# Fitting a Minibinder to an N-Acetyltransferase

The site on the [ribosomal protein bS18]-alanine N-acetyltransferase from Zetaproteobacteria posed a mixed chemical problem. Hydrophobic side chains lay among acidic and polar groups, so a binder had to cover the former without leaving the latter short of partners. All structures and binding effects described here were predicted by computation, and none was measured in a laboratory.

Target sequence: MGLNYRSGTIDDIEHVFRLSRLVLDEAWSKNVMLQSLQVGYDLYVCYQETMLAGYVLSQDILLETQIMQVCVHQDVRGMGVGKTLMLMLMQDKQDADELMLEVRSSNALAQGFYAHLGFKQAGVRPNYYSKTKTKPREDAVVMVYSPA

Starting 93-residue minibinder: DEFEREARRIDRELEELFEPLARTGDSDPVERFLERVLEEYPDARFLVAAERYFQRYRPRVPRSERARRGLLRIARLLLRFFQSQFGRPEVQI

This is the structural model for those sequences.
């Protein structure tokens, strides 16, 4: 039962959108995801047979790479999919001056995940995340990684 | 067409403002210009046009620490505008 990792394309967007809607409280619309790839965002995907097991979405601007989304299907949690996708991205982005991301201040699990990969807290953006159906407005923690 | 005219204007302005950045590393004039333009024209096409200009110019940027910091500040400014157009970071692992 193999896990297959590769760069993603617009042909993956339907699977990506469906997974995002399944696991995120505030998934982007499919059109916004499609438009992001059209303007140069990068997608990394992992499939278990025909099931999208996880993905990472990122954007390069100048000397910086921003991590926009990291999602893993609940049925393959604990199998290292998120870690492997992030390592794949980090290998691909060795020429960047830094990789950065924002994450909800309440999301200790994600912050620990990024810290294990070598990201470090670099700041806080007050009230960055808007209220959702299940979550109040909250701060973002900014985390950065500097490739060697 | 209005987009093409404004995109050419943005490109000309960036060319004039970017020369001092390349020479001295001071990114403030570029940041102020981009902030004004992108707030006035919150259209993703202008954001993409600005990003493509910097992609073309990036290989010519001096490797000085000051110029690098200026480019990082510009990159972070552009990222904020991209986030307002497309969406903010989300994670579920």
């Amino acid at each position: 039962m193999g896990l297959n990792y590769r760069s993603g394309t617009i042909d993956d967007i339907e699977h990506v959108f469906r997974l995002s809607r399944l696991v995120l409280d505030e998934a982007w619309s499919k059109n916004v995801m499609l438009q992001s790839l059209q303007v140069g965002y990068d997608l990394y995907v992992c499939y278990q047979e025909t099931m999208l097991a996880g993905y990472v979405l990122s954007q390069d601007i100048l000397l910086e790479t921003q991590i926009m989304q990291v999602c893993v299907h609940q049925d393959v949690r604990g199998m290292g999919v998120g870690k492997t996708l992030m390592l794949m991205l980090m290998q691909d982005k060795q020429d960047a001056d830094e990789l950065m991301l924002e994450v909800r201040s309440s999301n200790a699990l994600a912050q620990g995940f990024y810290a294990h990969l070598g990201f470090k807290q670099a700041g806080v953006r007050p009230n960055y995340y808007s209220k959702t159906k299940t979550k109040p407005r909250e701060d973002a923690v900014v985390m950065v990684y500097s490739p060697a | 067409d209005e987009f093409e005219r404004e995109a050419r204007r943005i490109d000309r302005e960036l060319e004039e403002l970017f020369e001092p950045l390349a020479r001295t590393g001071d990114s403030d004039p570029v940041e102020r210009f981009l902030e004004r333009v992108l707030e006035e024209y919150p259209d993703a096409r202008f954001l993409v046009a600005a990003e493509r200009y910097f992609q073309r110019y990036r290989p010519r940027v001096p490797r000085s620490e000051r110029a690098r910091r200026g480019l990082l500040r510009i990159a972070r400014l552009l990222l904020r505008f991209f986030q307002s157009q497309f969406g903010r970071p989300e994670v579920q692992i």

The binder met the target through its third and fourth helices and a tail containing a short strand. Each variant was made from the best design so far, called the template.

## A75L, L79F and R80E

Consider A75L, L79F and R80E in helix 4. Binder Ala75 had touched target Ile61 and Leu62, Leu79 had touched target Ile61 and Gln66, and Arg80 had sat near the target's like-charged Arg125. Relative to the template, predicted affinity was sharply lowered. No reliable binding arrangement emerged. Crowding around target Ile61 was plausible, although no single change could be blamed.

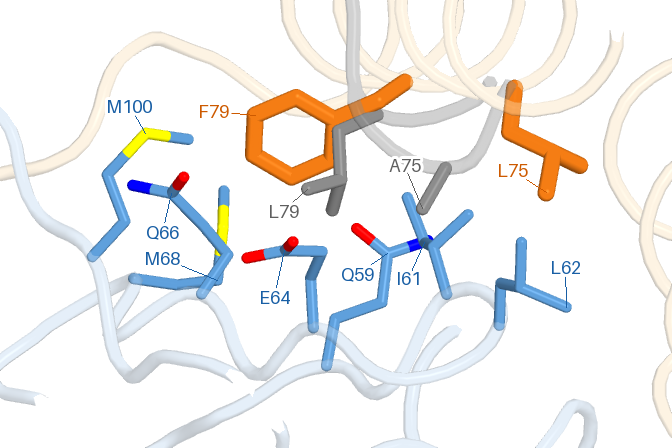
L79F and A75L near target Ile61, Leu62 and Gln66, with old side chains gray, new ones orange and target residues blue. The close-ups each come from a single predicted structure, whose polar contacts are dashed; the text counts only contacts that most of the models share.

## L79A

L79A shortened the binder leucine that lay against target Ile61 and Gln66. With this change, affinity was predicted to increase, and the variant became the template. Ala79 touched only target Gln66, while binder Gln92 gained contact with target Arg77. The smaller side chain may have let the helix settle more comfortably.

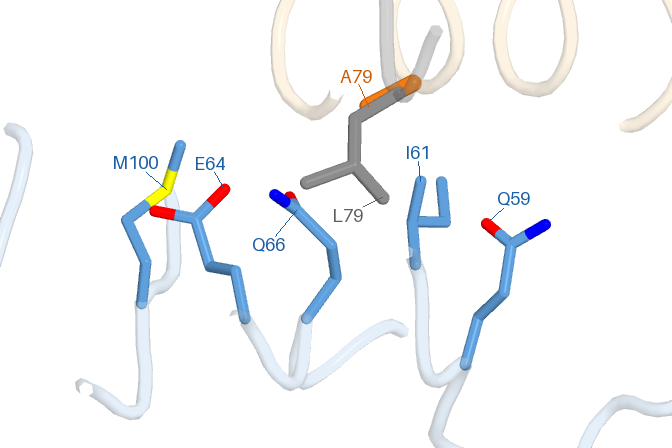
L79A beside target Ile61 and Gln66.

## F54L, A75E and L78Y

Binder Phe54 in helix 3 had rested on target Leu62, Leu78 in helix 4 on target Ile61, and Ala75 on both. In modelled binding, the F54L, A75E and L78Y variant greatly underperformed the template. It could not be placed with confidence. A charge forced against two hydrophobic residues was one possible cause.

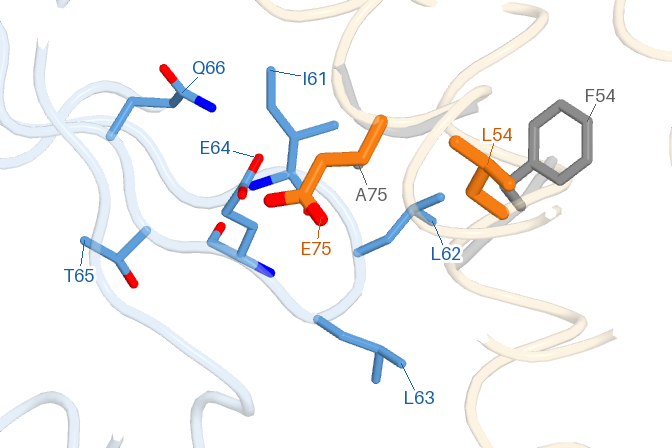
A75E and F54L near target Ile61 and Leu62, with the variant laid onto the template's pose.

## A75M

A75M alone replaced the binder methyl group facing target Ile61 and Leu62. Due to this change, the predicted interaction was severely undermined, and no dependable complex was found. Methionine is hydrophobic, so size seemed the likely problem. A cramped site would also fit the earlier losses with leucine and glutamate here.

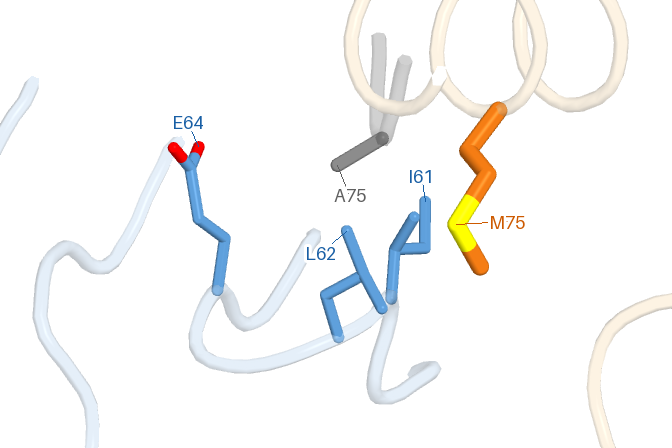
A75M beside target Ile61, Leu62 and Glu64.

## F54I, F82N and F86L

F54I, F82N and F86L removed three binder rings. Phe54 had touched target Leu62. In helix 4, Phe82 had covered target Gln59 and Ile61, and Phe86 had nestled among target Trp28, Val32, Gln35, Ser36 and Val39. Taken as a whole, the variant was expected to bind far less tightly than the template. Its placement was uncertain, perhaps because so much aromatic surface vanished at once.

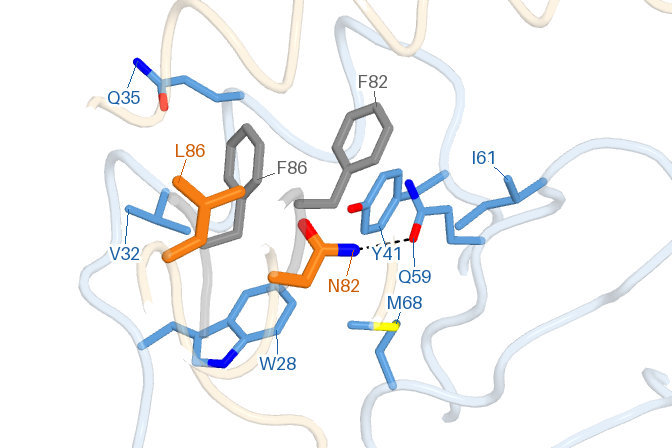
F86L and F82N near target Trp28, Val32, Gln59 and Ile61.

## V48M, Q83W, F86L and R88W

Binder Val48 in helix 3 had touched target Val39, binder Gln83 and Arg88 had hydrogen-bonded to target Tyr128, and Phe86 had occupied the patch around target Val32. In the presence of V48M, Q83W, F86L and R88W, modelled binding appeared greatly diminished.

Met48 still touched target Val39, but Leu86 reached only target Val32 and Tyr41. The tryptophans hydrogen-bonded to target Gln59 and Trp28, and both bonds to Tyr128 disappeared. These losses may have outweighed the new contacts.

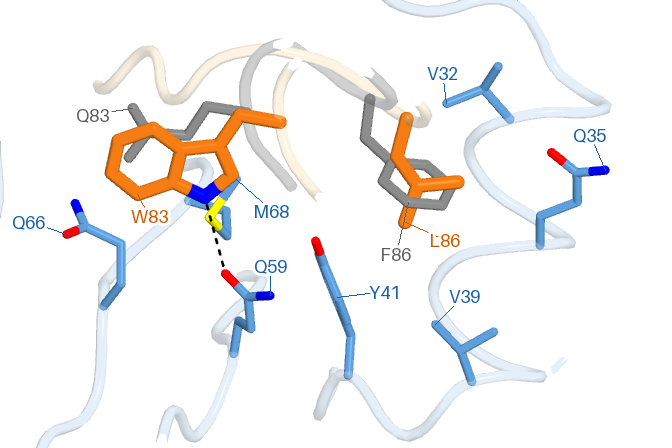
F86L and Q83W near target Val32, Tyr41, Gln59 and Met68.

## A44V, R58I and R88K

Consider A44V and R58I in helix 3, with R88K in the tail loop. Binder Ala44 had made no steady contact, Arg58 had touched target Leu62 and Leu63 and bonded to the Leu62 backbone, and Arg88 had held target Tyr128. Predicted affinity was raised, and all three changes entered the template.

Val44 grazed target Val39, and Lys88 preserved the arginine's contacts. Ile58 lost the hydrogen bond but touched both target leucines. A nonpolar side chain may have suited them better, though its effect was not isolated.

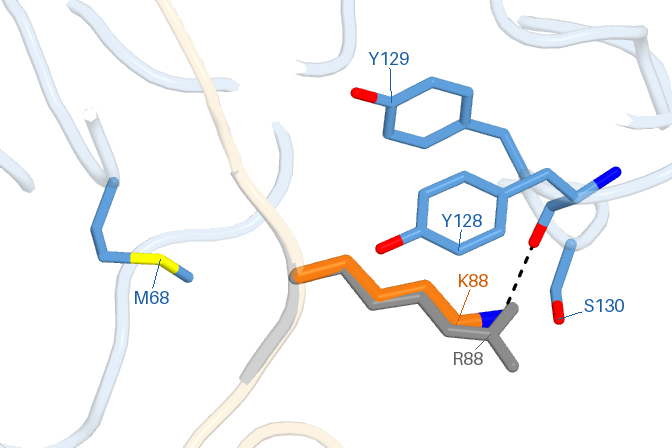
R88K beside target Tyr128 and Tyr129.

## F86Y

F86Y added a hydroxyl to the binder ring lying among target Trp28, Val32, Gln35, Ser36, Val39 and Tyr41. With this change, affinity was expected to decrease. Tyr86 kept the same neighbors, while binder Arg76 lost its packing against target Glu64. The local contacts offered no explanation, but partly burying a hydroxyl may have been costly.

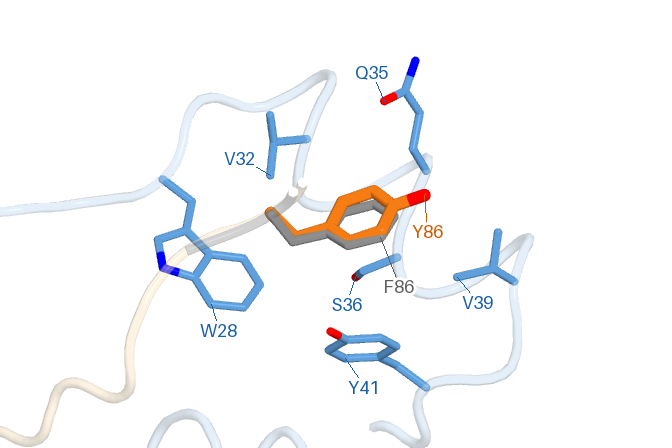
F86Y among target Trp28, Val32, Gln35, Ser36, Val39 and Tyr41.

## E51H, Q83E, V91I and Q92K

Binder Glu51 in helix 3 had skimmed target Asp60, Ile61 and Leu62, and Gln83 had contacted target Met68 and Tyr128. In the binder's strand, Val91 had touched target Val70 and Ala110, while Gln92 had touched target Val23 and paired with the Val70 and Val72 backbones. The E51H, Q83E, V91I and Q92K variant underperformed the template in computed binding.

His51 bonded to the backbone of target Asp60, and Ile91 reached target Leu101 and Tyr114. Glu83 and Lys92 formed salt bridges with target Arg125 and Asp25, respectively. However, two backbone hydrogen bonds to target Val70 and Val72 were lost, suggesting that new charge pairs could not repay disturbed strand pairing.

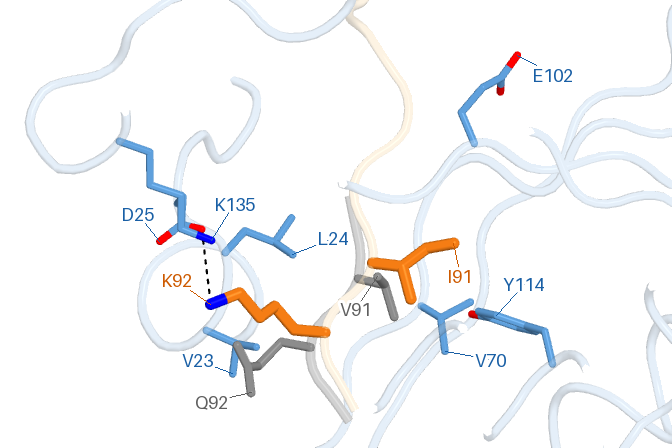
Q92K and V91I near target Asp25, Val70 and Tyr114.

## F82S

F82S removed the binder ring covering target Gln59 and Ile61. Due to this change, the modelled interaction was undermined. Ser82 hydrogen-bonded to target Tyr41 and Gln59, but such bonds compete with water and probably repaid too little of the lost packing.

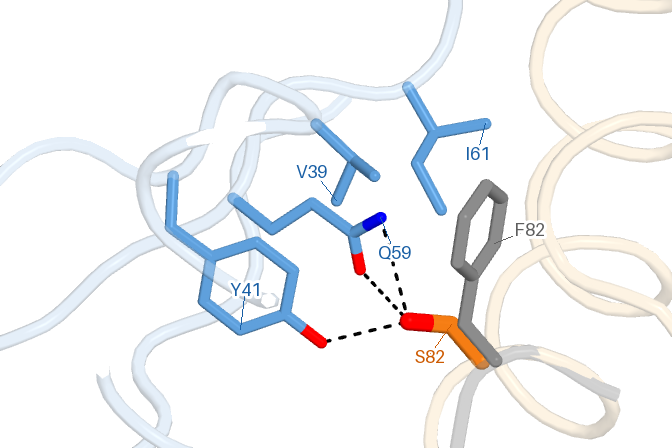
F82S near target Tyr41, Gln59 and Ile61.

## V48A, L72K, K88P and I93Y

Binder Val48 had touched target Val39, Leu72 in helix 4 had touched target Leu63 and Glu98, Lys88 had bonded to target Tyr128, and the terminal Ile93 had leaned on target Phe113. Taken together, V48A, L72K, K88P and I93Y gave a variant predicted to bind less tightly than the template.

Ala48 kept its contact, Lys72 formed a salt bridge with target Glu98, and Tyr93 spread onto target Leu109 and Ala110. Pro88 touched target Tyr128 without the hydrogen bond, and binder Glu90 lost its backbone bond to target Val70. A displaced tail was one possible explanation.

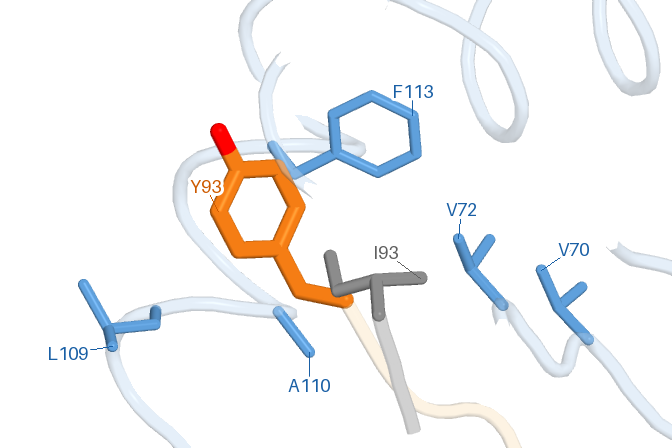
I93Y near target Leu109, Ala110 and Phe113.

## E51S

E51S replaced the binder glutamate at the fringe of target Asp60, Ile61 and Leu62. In its presence, predicted binding appeared essentially unaffected, and the template was kept. Ser51 only brushed target Ile61 and Leu62, so neither side chain seemed to contribute much.

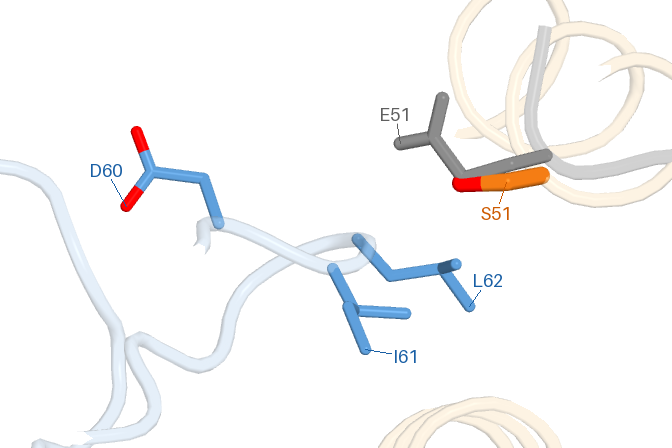
E51S near target Asp60, Ile61 and Leu62.

## E51H, V61M, F82Y and E90N

Consider E51H, V61M, F82Y and E90N. Binder Glu51 had made only glancing contacts, binder Val61 in a loop had made no steady ones, and Phe82 had covered target Gln59 and Ile61. Binder Glu90 had touched target Leu24, paired with the Met68 and Val70 backbones, and formed a salt bridge with target Arg104. Predicted affinity was raised, and all four changes were carried forward.

His51 bonded to the backbone of target Asp60 and packed against Ile61. Binder Met61 still lacked a steady partner, and Tyr82 kept the ring's contacts. Asn90 preserved strand pairing and traded the salt bridge for a hydrogen bond to target Asp25. Removing negative charges near two target aspartates may have helped, but the credit could not be divided.

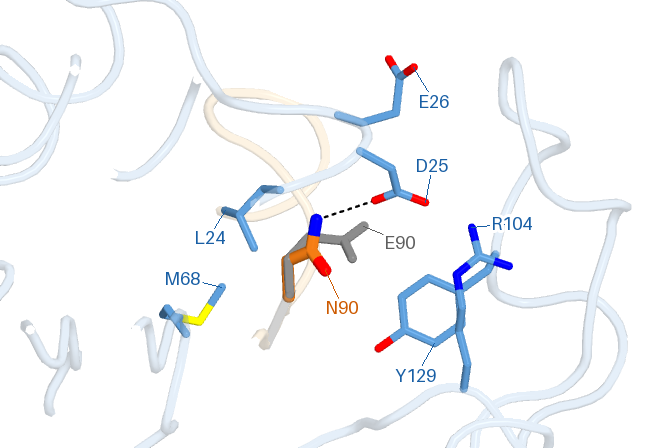
E90N near target Leu24, Asp25, Met68 and Arg104.

## V48A

V48A, now by itself, trimmed the binder side chain facing target Val39. With this change, affinity was predicted to increase, and the variant became the template. Ala48 retained the contact. Binder Gln55, Arg63 and Arg68 gained contacts with target Leu62, Asp97 and Leu63, respectively, although binder Ile58 and Ile93 lost some packing. Less bulk may have let the helices reseat, a benefit perhaps masked earlier by accompanying changes.

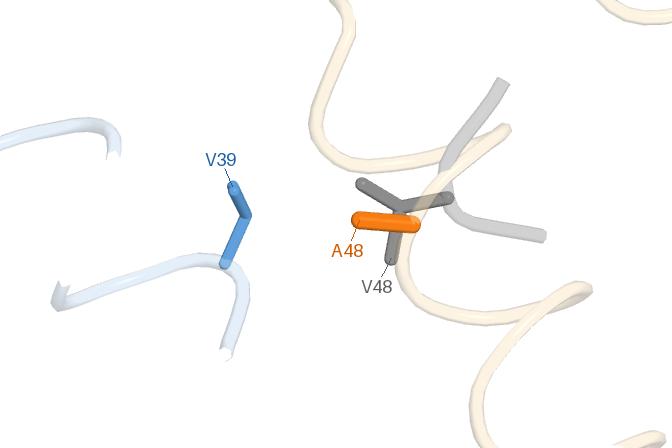
V48A beside target Val39.

## V91A

V91A shortened the binder strand residue touching target Val70 and Ala110. The variant's predicted binding underperformed that of the template. Ala91 instead touched target Leu101 and Tyr114 and paired with the backbone of target Glu102, while binder Arg63 lost its salt bridge. Valine's shape probably helped locate the strand, which also shifted its contacts in the isoleucine variant.

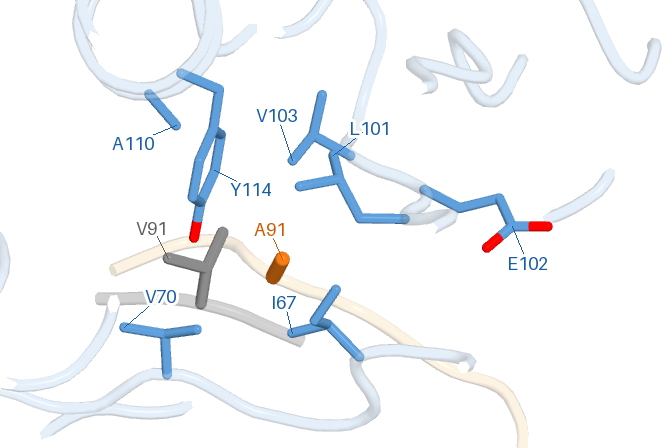
V91A among target Val70, Leu101, Glu102 and Tyr114.

## The resulting design

The best design was the template produced by the single V48A change. It carried A44V, V48A, E51H, R58I, V61M, L79A, F82Y, R88K and E90N, and was predicted to bind far better than the start, with a confidently modelled interface.

Final sequence: DEFEREARRIDRELEELFEPLARTGDSDPVERFLERVLEEYPDVRFLAAAHRYFQRYIPRMPRSERARRGLLRIARLLARFYQSQFGKPNVQI

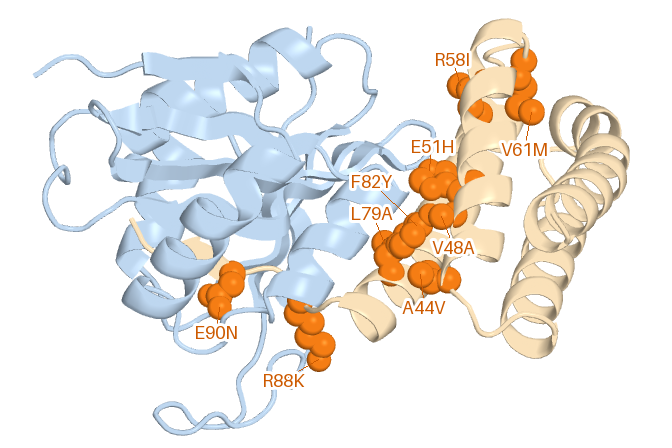
The final complex, with the target pale blue, the binder pale orange and side chains that differ from the start as orange spheres.

## What the predictions favored

Around target Ile61 and Leu62, the predictions favored a small alanine at binder position 75, surrounded by hydrophobic binder residues such as Phe54, Ile58 and Leu78. Alanine was also preferred at binder positions 48 and 79. Aromatic rings served best at 82 and 86, with tyrosine acceptable at 82 but phenylalanine preferred at 86.

In the tail, the favored designs kept valine at 91 and paired the backbones of binder residues 90 and 92 with target Met68, Val70 and Val72. They also retained hydrogen bonds from binder positions 83 and 88 to target Tyr128. The predictions argued against bulk at 75, loss of the rings and, more tentatively, exchanging strand pairing for extra side-chain contacts.